Side-chain replacements in a minibinder against a glyoxalase-like domain-containing protein

The binder covers a patch of a glyoxalase-like domain-containing protein where strands and loops present aromatic rings, prolines and a few polar groups, including an aspartate. The binder has 64 residues and meets this surface with two helices.

Target sequence: MVAPLWGPTLDCPEPLELATFYQRICGGSIAAADETFVELRLDGVSLGFQRDLNHRAPTWPDPRVPQQCHLDFKTADLDATEAEVIAAGATKTVLQPSPAVFRVYLDPAGHAFCLTTWGTPAGPPESR

Starting binder sequence: MSELEREIVRLVRRLIQLMEDFVRFLEEHGPEGAAPYQVIALYRRQIAFYIRSIAERLEELRRQ

Folding the sequences together gives this model.
Amino acid sequence: MVAPLWGPTLDCPEPLELATFYQRICGGSIAAADETFVELRLDGVSLGFQRDLNHRAPTWPDPRVPQQCHLDFKTADLDATEAEVIAAGATKTVLQPSPAVFRVYLDPAGHAFCLTTWGTPAGPPESR
Amino acid sequence: MSELEREIVRLVRRLIQLMEDFVRFLEEHGPEGAAPYQVIALYRRQIAFYIRSIAERLEELRRQ
């Protein structure tokens, strides 16, 4: 390994607002905050939020404005986690490719992200 | 059945549902030649994540 990853950076009109949204979702500590750039420090990686006053919200799934990245957040309970991300300011997209398995949302700056159930801890006990 | 075995079953069931949804999506959009690439890419990534997670859990089970 010659260069360990720091993390991705997302363009947005209001970096602190967007960092606070993701902090509510996946925790972490806000660092290096100023008017133009905010860091959300996670375990072993950071998310950066760079102010772009000309930011254009991506149009996923339409490619007109391509997405910058697409974050995936693991959850054991899609419905409970969905309620939390919406309360934090996410918008659920109209197109849901597999809503029983993963779901697609837009963050407050319009970046698409998913809640997904792969690699999650075991769910509640089920009938055999 | 152990907790690890239950997790494997759960992941496999989710993969089955995901693949069925993907087939349905392709049938609805494929004949028009206009299946949105970004949605196909998302299905591909999600399927790959579930396959990897299942394989890791199966390897963990084997070592027990």
């Amino acid at each position: 390994m010659v260069a360990p990853l720091w993390g991705p950076t997302l363009d947005c009109p209001e970096p602190l607002e967007l960092a606070t949204f993701y902090q509510r979702i996946c925790g972490g500590s806000i660092a290096a905050a100023d008017e133009t750039f905010v860091e959300l420090r996670l375990d072993g990686v950071s998310l950066g939020f760079q102010r772009d006053l000309n930011h254009r919200a991506p149009t996923w799934p339409d490619p007109r404005v391509p997405q910058q990245c697409h974050l995936d957040f693991k959850t054991a309970d899609l419905d409970a986690t969905e309620a939390e991300v919406i309360a934090a300011g996410a918008t659920k997209t109209v197109l849901q490719p597999s809503p029983a398995v993963f779901r697609v949302y837009l963050d407050p700056a319009g970046h698409a992200f998913c809640l997904t159930t792969w690699g999650t801890p075991a769910g509640p006990p089920e009938s055999r | 059945m152990s907790e690890l075995e239950r997790e494997i079953v759960r992941l496999v069931r989710r993969l089955i549902q995901l693949m069925e949804d993907f087939v349905r999506f392709l049938e609805e959009h494929g004949p028009e030649g206009a299946a949105p690439y970004q949605v196909i890419a998302l299905y591909r990534r999600q399927i790959a994540f579930y396959i990897r997670s299942i394989a890791e859990r199966l390897e963990e089970l084997r070592r027990q």

All structures and outcomes here are computed predictions, plausible but not checked by experiment. Each trial alters the template, the best design so far, which is initially the starting binder. Replacements always refer to binder residues.

Problem 1. Binder L42 rests against target W60, H70, F102 and C114, while Q46 hydrogen-bonds to target D72 and T116 and touches F102. What does L42K+Q46N do?

Solution. It ranks lower, so the template stays. The variant cannot be placed reliably on the target. A charge in a largely nonpolar site and a shorter amide are both plausible causes.

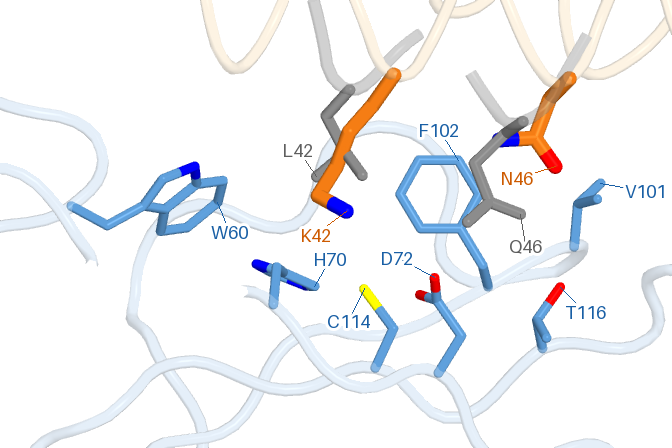
L42K+Q46N near target W60, D72 and F102, with old side chains gray, new ones orange and target residues blue. Only one of the repeated predictions is pictured each time, with dashes for its possible hydrogen bonds; the text counts only contacts that most of the models share.

Problem 2. Binder Y43 touches target P97 and hydrogen-bonds to its backbone. Y50 contacts target V101, T117 and W118, hydrogen-bonding to T117 and W118. How does Y43I+Y50F fare?

Solution. The pair is predicted to stabilize the complex and becomes the template. Both positions keep their packing but lose their hydrogen bonds, and binder Q38 loses its bond to target Q67. These contacts do not explain the gain.

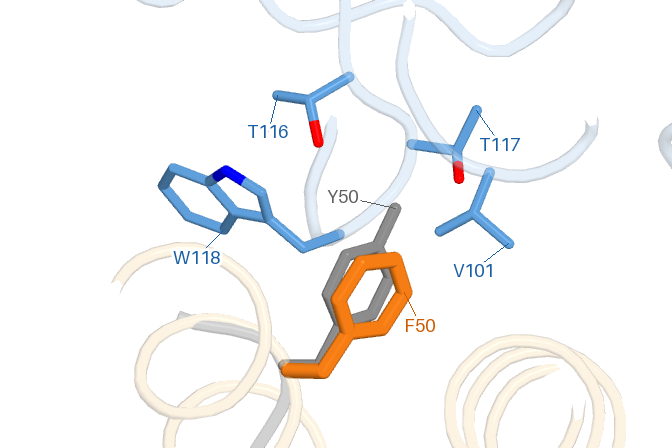
Y50F beside target V101, T117 and W118.

Problem 3. Binder I43 lies against target P97, and F49 against target W118. What follows from I43Y+F49M?

Solution. This variant ranks higher, giving a template that carries F49M+Y50F. Y43 regains its bond to the P97 backbone, M49 keeps the W118 contact, and binder Q46 now touches W118 too. Either the restored bond or a better fit of flexible methionine could be responsible.

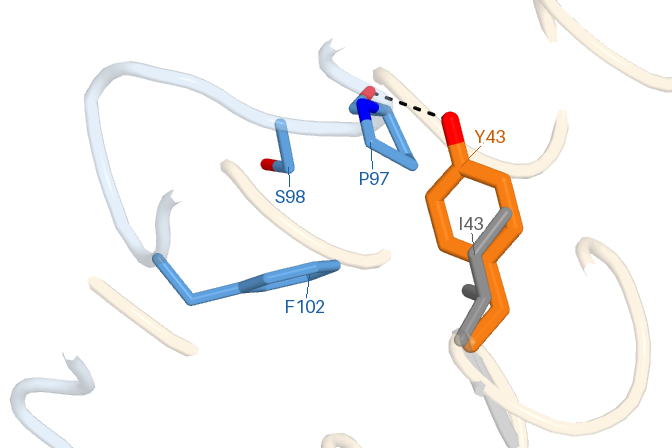
I43Y beside target P97, S98 and F102.

Problem 4. Binder V39 sits among target P61, L95 and P97, and M49 meets target W118. Where does V39N+M49G rank?

Solution. It ranks far lower than the template. N39 retains only L95, and G49 scarcely reaches W118. Lost nonpolar packing is a likely cause, and glycine may also weaken the helix.

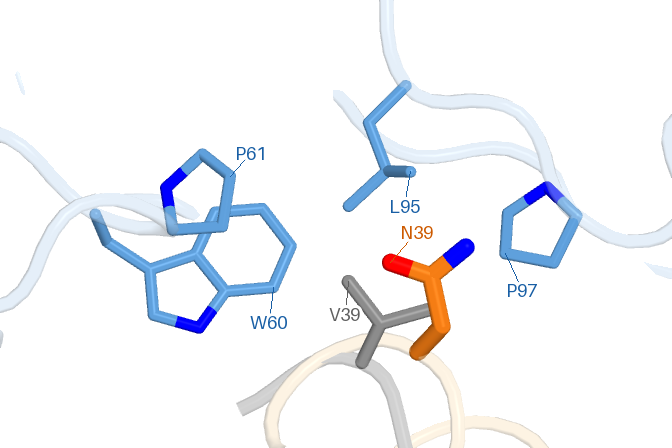
V39N among target P61, L95 and P97.

Problem 5. Binder Y43 bonds to the target's P97 backbone, and F50 covers target V101, T117 and W118. What is the effect of Y43R+F50A?

Solution. It is predicted to destabilize the complex greatly. R43 preserves the P97 interactions, but A50 keeps only W118. Losing the ring at 50 probably matters, although arginine may share the blame.

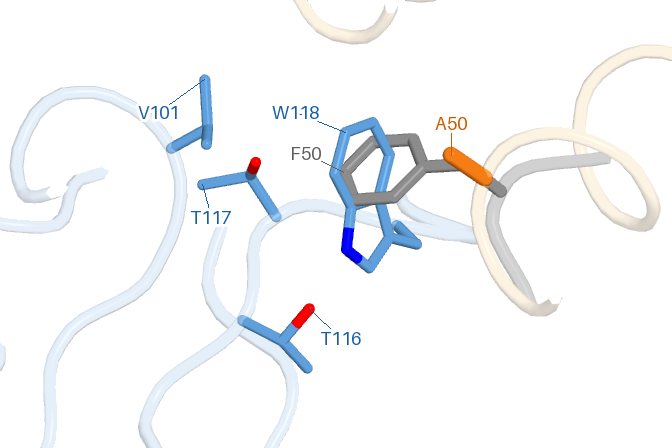
F50A facing target V101, T117 and W118.

Problem 6. With binder Y43 on target P97 and F50 on target V101, T117 and W118, how does Y43F+F50Y compare?

Solution. It ranks lower. F43 touches target P97 and S98 but lacks the backbone bond. Y50 adds hydrogen bonds to V101, T117 and W118, while binder Q46 loses its bond to target D72. The new bonds may not repay those losses and the cost of taking a hydroxyl out of water.

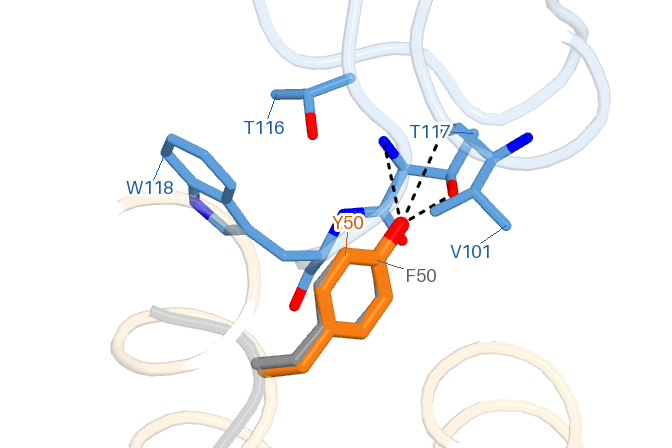
F50Y beside target V101, T117 and W118.

Problem 7. Binder Q38 touches target W60 and P61. Q46 bonds to target D72 and T116 and contacts F102 and W118. What happens with Q38G+Q46I?

Solution. The design ranks far lower. G38 makes only a backbone hydrogen bond to W60, and I46 keeps only F102. Isoleucine cannot satisfy glutamine's polar partners, which probably compounds the packing lost at 38.

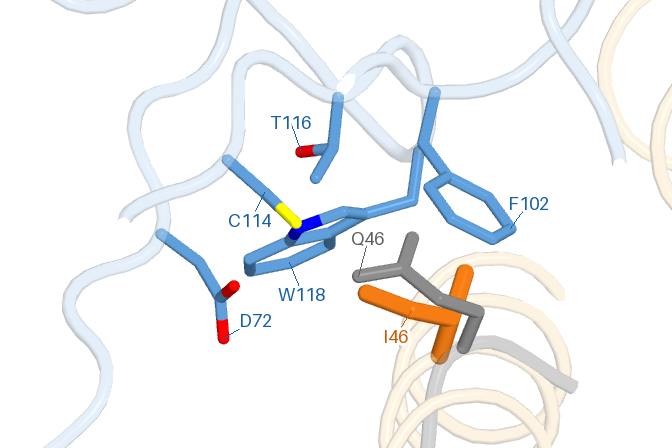
Q46I near target D72, F102 and T116.

Problem 8. Binder Q46 bonds to target D72 and T116, and M49 leans on target W118. What does Q46E+M49R bring?

Solution. These replacements are predicted to destabilize the complex strongly. E46 keeps the T116 bond but puts a negative charge near D72. R49 touches W118 and forms a salt bridge with D72, apparently too little to offset the repulsion.

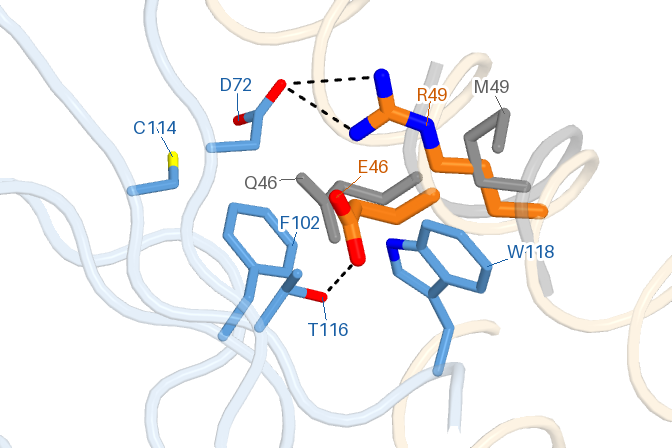
Q46E+M49R near target D72, T116 and W118.

Problem 9. On the first helix, binder R14 touches target V101 and T117 and bonds to the T117 backbone. F50 shares those neighbors and meets target W118. How does R14N+F50Y do?

Solution. It ranks lower. N14 still touches V101 and bonds to T117, and Y50 adds hydrogen bonds, but binder Q46 again loses target D72. The hydroxyl may disturb Q46 in this template, though the two coexist in the starting binder.

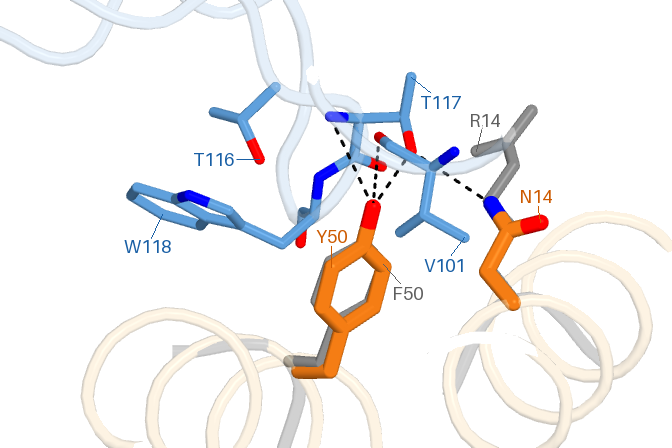
R14N+F50Y around target V101, T117 and W118.

Problem 10. Binder D21 hydrogen-bonds to target S98, and Q46 to target D72 and T116. Where does D21H+Q46V land?

Solution. It ranks far lower. H21 maintains the S98 bond, while V46 touches target F102 and W118 without hydrogen bonding. This suggests that packing alone is insufficient at 46, though histidine may carry its own cost.

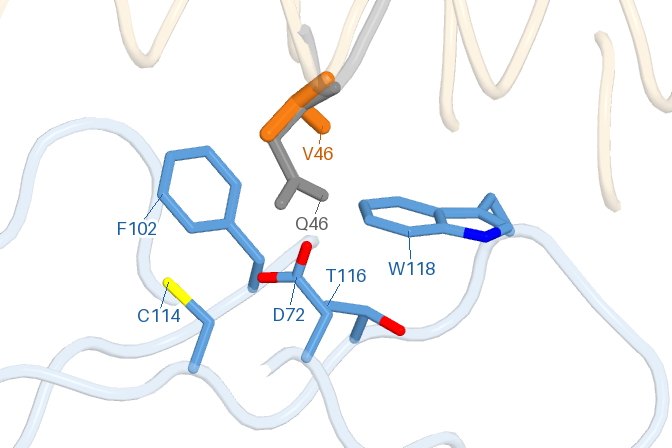
Q46V among target D72, F102, T116 and W118.

Problem 11. Binder L18 lies against target V101 and F102, and D21 bonds to target S98. What comes of L18Q+D21L?

Solution. A large destabilization of the complex is predicted. Q18 loses F102, and L21 touches S98 without bonding. Binder L11, R14 and Q17 also lose interactions, suggesting that the first helix sits less snugly.

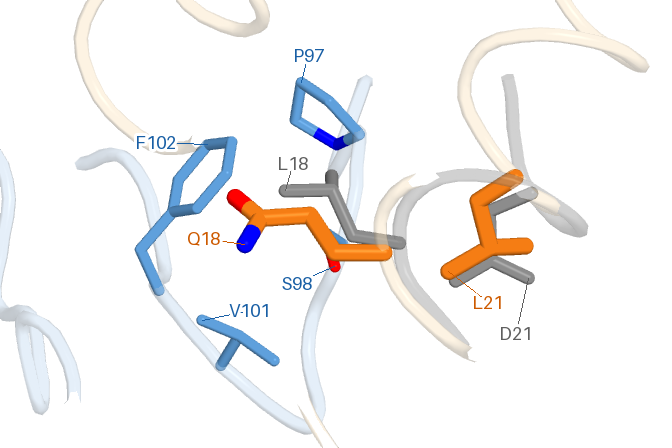
L18Q+D21L beside target S98, V101 and F102.

Problem 12. Binder Q38 contacts target W60 and P61, and F50 spans target V101, T117 and W118. How does Q38D+F50L rank?

Solution. It ranks lower. D38 retains only W60, and L50 only W118. Both side chains may be too small to cover the original surface.

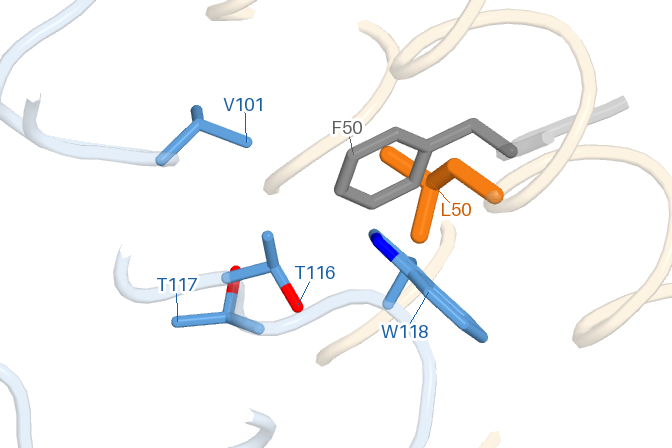
F50L facing target V101, T117 and W118.

Problem 13. Binder R45 touches target H70 and forms a salt bridge with D72, while F50 covers target V101, T117 and W118. What does R45Q+F50T do?

Solution. The pair is predicted to destabilize the complex severely. Q45 offers D72 a neutral hydrogen bond, T50 only grazes W118, and binder Q46 loses D72. Reduced charge pairing and packing probably both contribute.

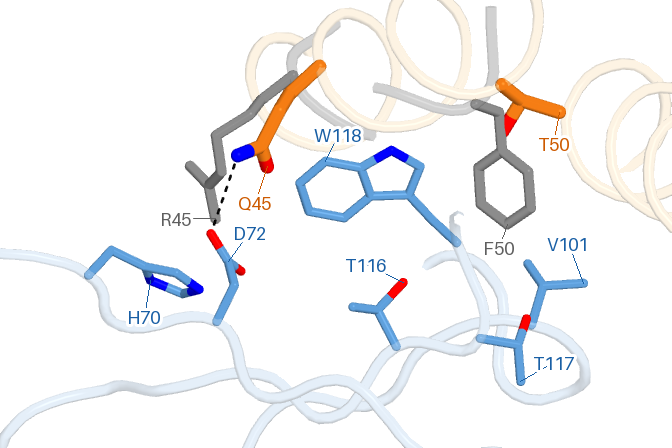
R45Q+F50T near target H70, D72 and W118.

Problem 14. Binder R45 meets target H70 and D72, and Q46 bonds to target D72 and T116. What about R45K+Q46G?

Solution. This variant ranks lower. K45 keeps the salt bridge and trades H70 for target W118, while G46 makes no lasting contact. The missing glutamine is a likely cost, but its effect is not isolated.

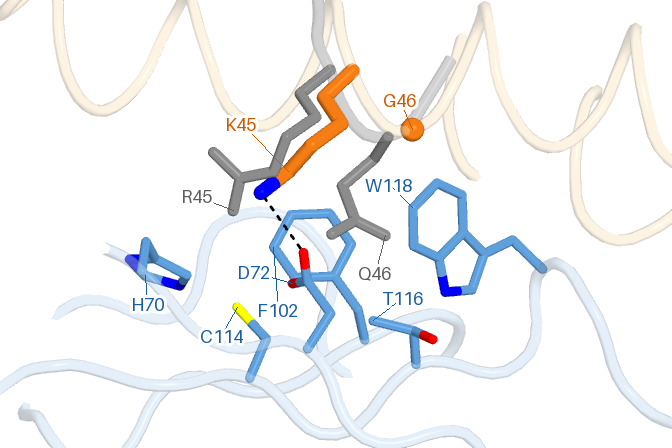
R45K+Q46G near target H70, D72 and T116.

Problem 15. Binder D21 bonds to target S98, and R45 engages target H70 and D72. How does D21F+R45K fare?

Solution. It ranks far lower. F21 rests on target S98 and P99 without a hydrogen bond. K45 keeps the salt bridge but leaves H70, and binder Q46 loses D72. Added nonpolar contact seems a poor exchange for these interactions.

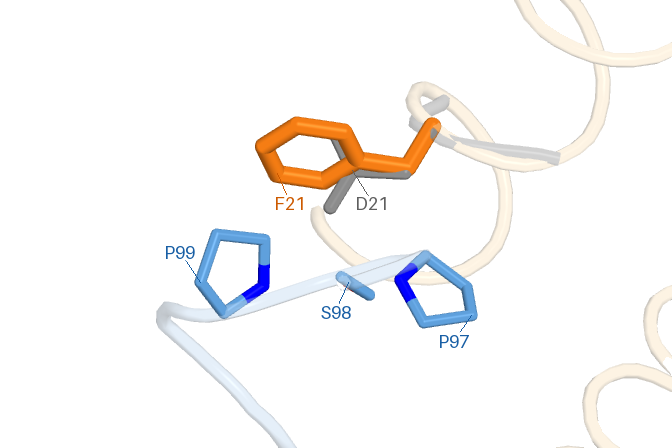
D21F beside target P97, S98 and P99.

Problem 16. Binder M49 touches target W118, and S53 hydrogen-bonds to that residue's backbone. What is the effect of M49F+S53H?

Solution. It is predicted to destabilize the complex. F49 still touches W118, but binder Q46 no longer does, and H53 exchanges the backbone bond for contact with target G119. Bulkier side chains may fit this loop less well.

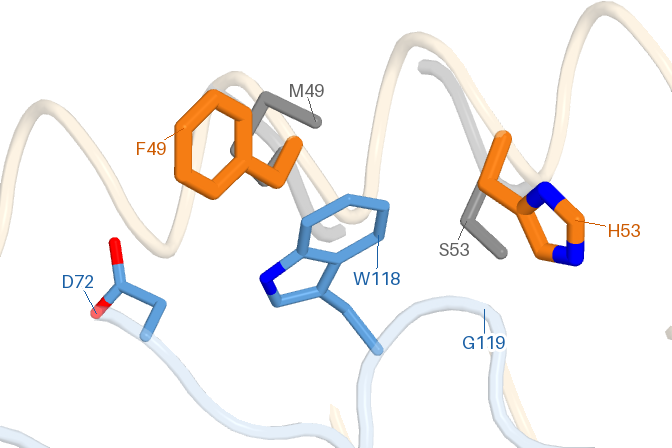
M49F+S53H near target D72, W118 and G119.

Problem 17. Binder M49 again starts against target W118, with S53 bonded to its backbone. Where does M49F+S53D rank?

Solution. It ranks lower. D53 bonds to the target's G119 backbone instead, while binder L11 and Q46 lose W118. Methionine may leave more room for Q46 than phenylalanine does, though position 49 never changes alone.

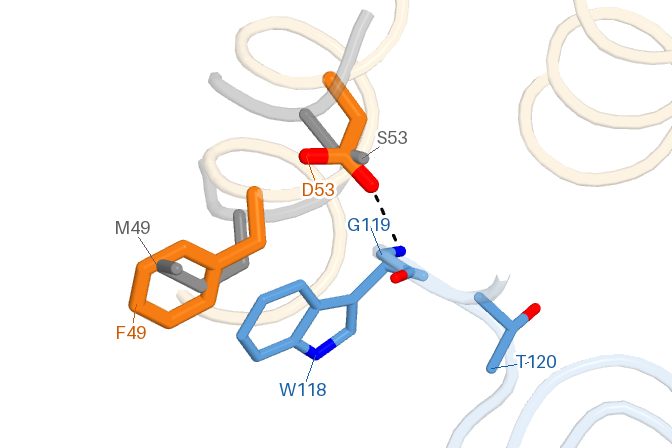
M49F+S53D beside target W118, G119 and T120.

Problem 18. Binder R14 and F50 both contact target V101 and T117, and F50 also reaches W118. What follows from R14V+F50A?

Solution. The design ranks lower. V14 keeps only V101, A50 hardly meets W118, and binder Q46 loses target T116 and W118. Binder R10 takes over the bond to the T117 backbone, perhaps softening the loss.

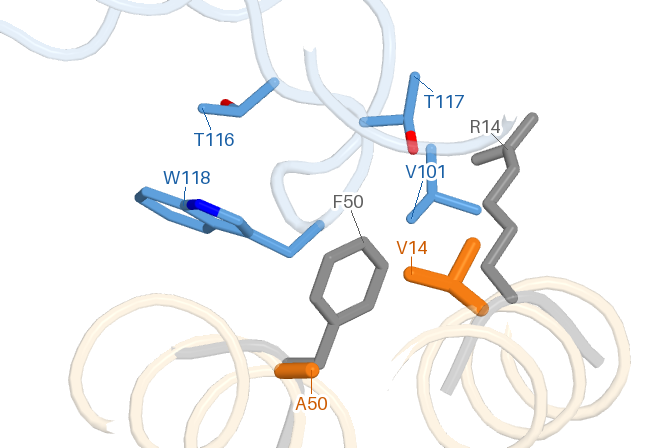
R14V+F50A around target V101, T117 and W118.

Problem 19. Binder A34 and Y37, early in the second helix, have no persistent contact with the target. What does A34P+Y37Q do?

Solution. It is predicted to stabilize the complex and becomes the template. P34 now touches target P63, while Q37 remains without a steady partner. Proline may add packing and suit the start of the helix, but Q37 could also contribute.

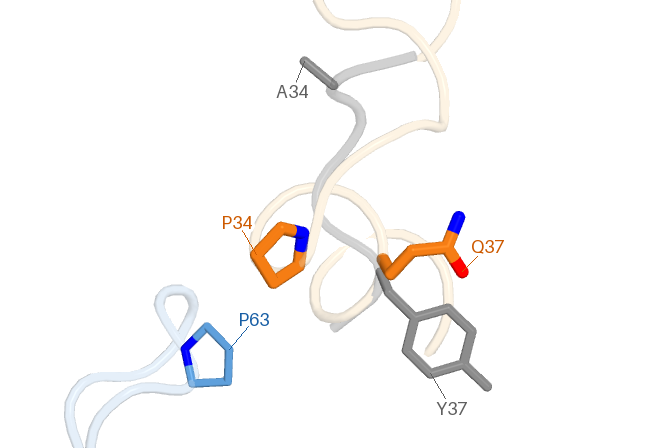
A34P+Y37Q near target P63, with the old binder laid onto the new pose.

The best design overall carries A34P+Y37Q+F49M+Y50F and ranks far higher than the starting binder.

Final sequence: MSELEREIVRLVRRLIQLMEDFVRFLEEHGPEGPAPQQVIALYRRQIAMFIRSIAERLEELRRQ

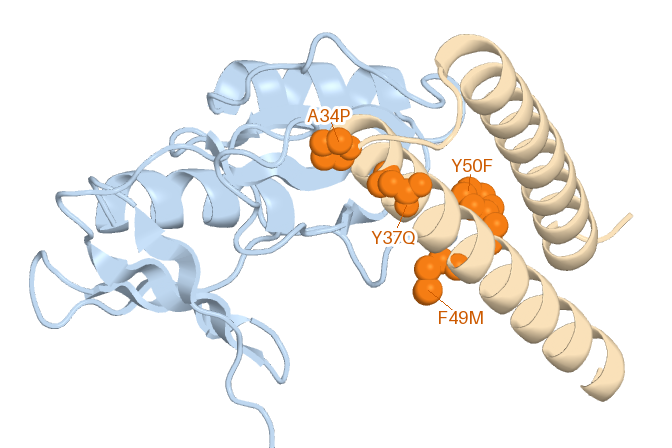
The final complex, with the target pale blue, the binder pale orange and side chains that differ from the start as orange spheres.

Because the replacements come in pairs, preferences at single positions are inferences. The predictions favor a polar center on the binder, with R45 pairing with target D72 and neutral Q46 bonding to target D72 and T116. Around it they favor nonpolar side chains: L18 and L42 against target F102, V39 and P34 against the target's prolines, flexible M49 on target W118, and the F50 ring across target V101, T117 and W118. Binder R14, D21, Y43 and S53 supply hydrogen bonds to the target's loops.

The predictions disfavor designs with an acidic or nonpolar residue at 46, polar residues at 18, 39 or 42, glycine at 49, a smaller side chain at 50, or a nonpolar one at 21. Extra hydrogen bonds from tyrosine at 50 bring no evident advantage over phenylalanine.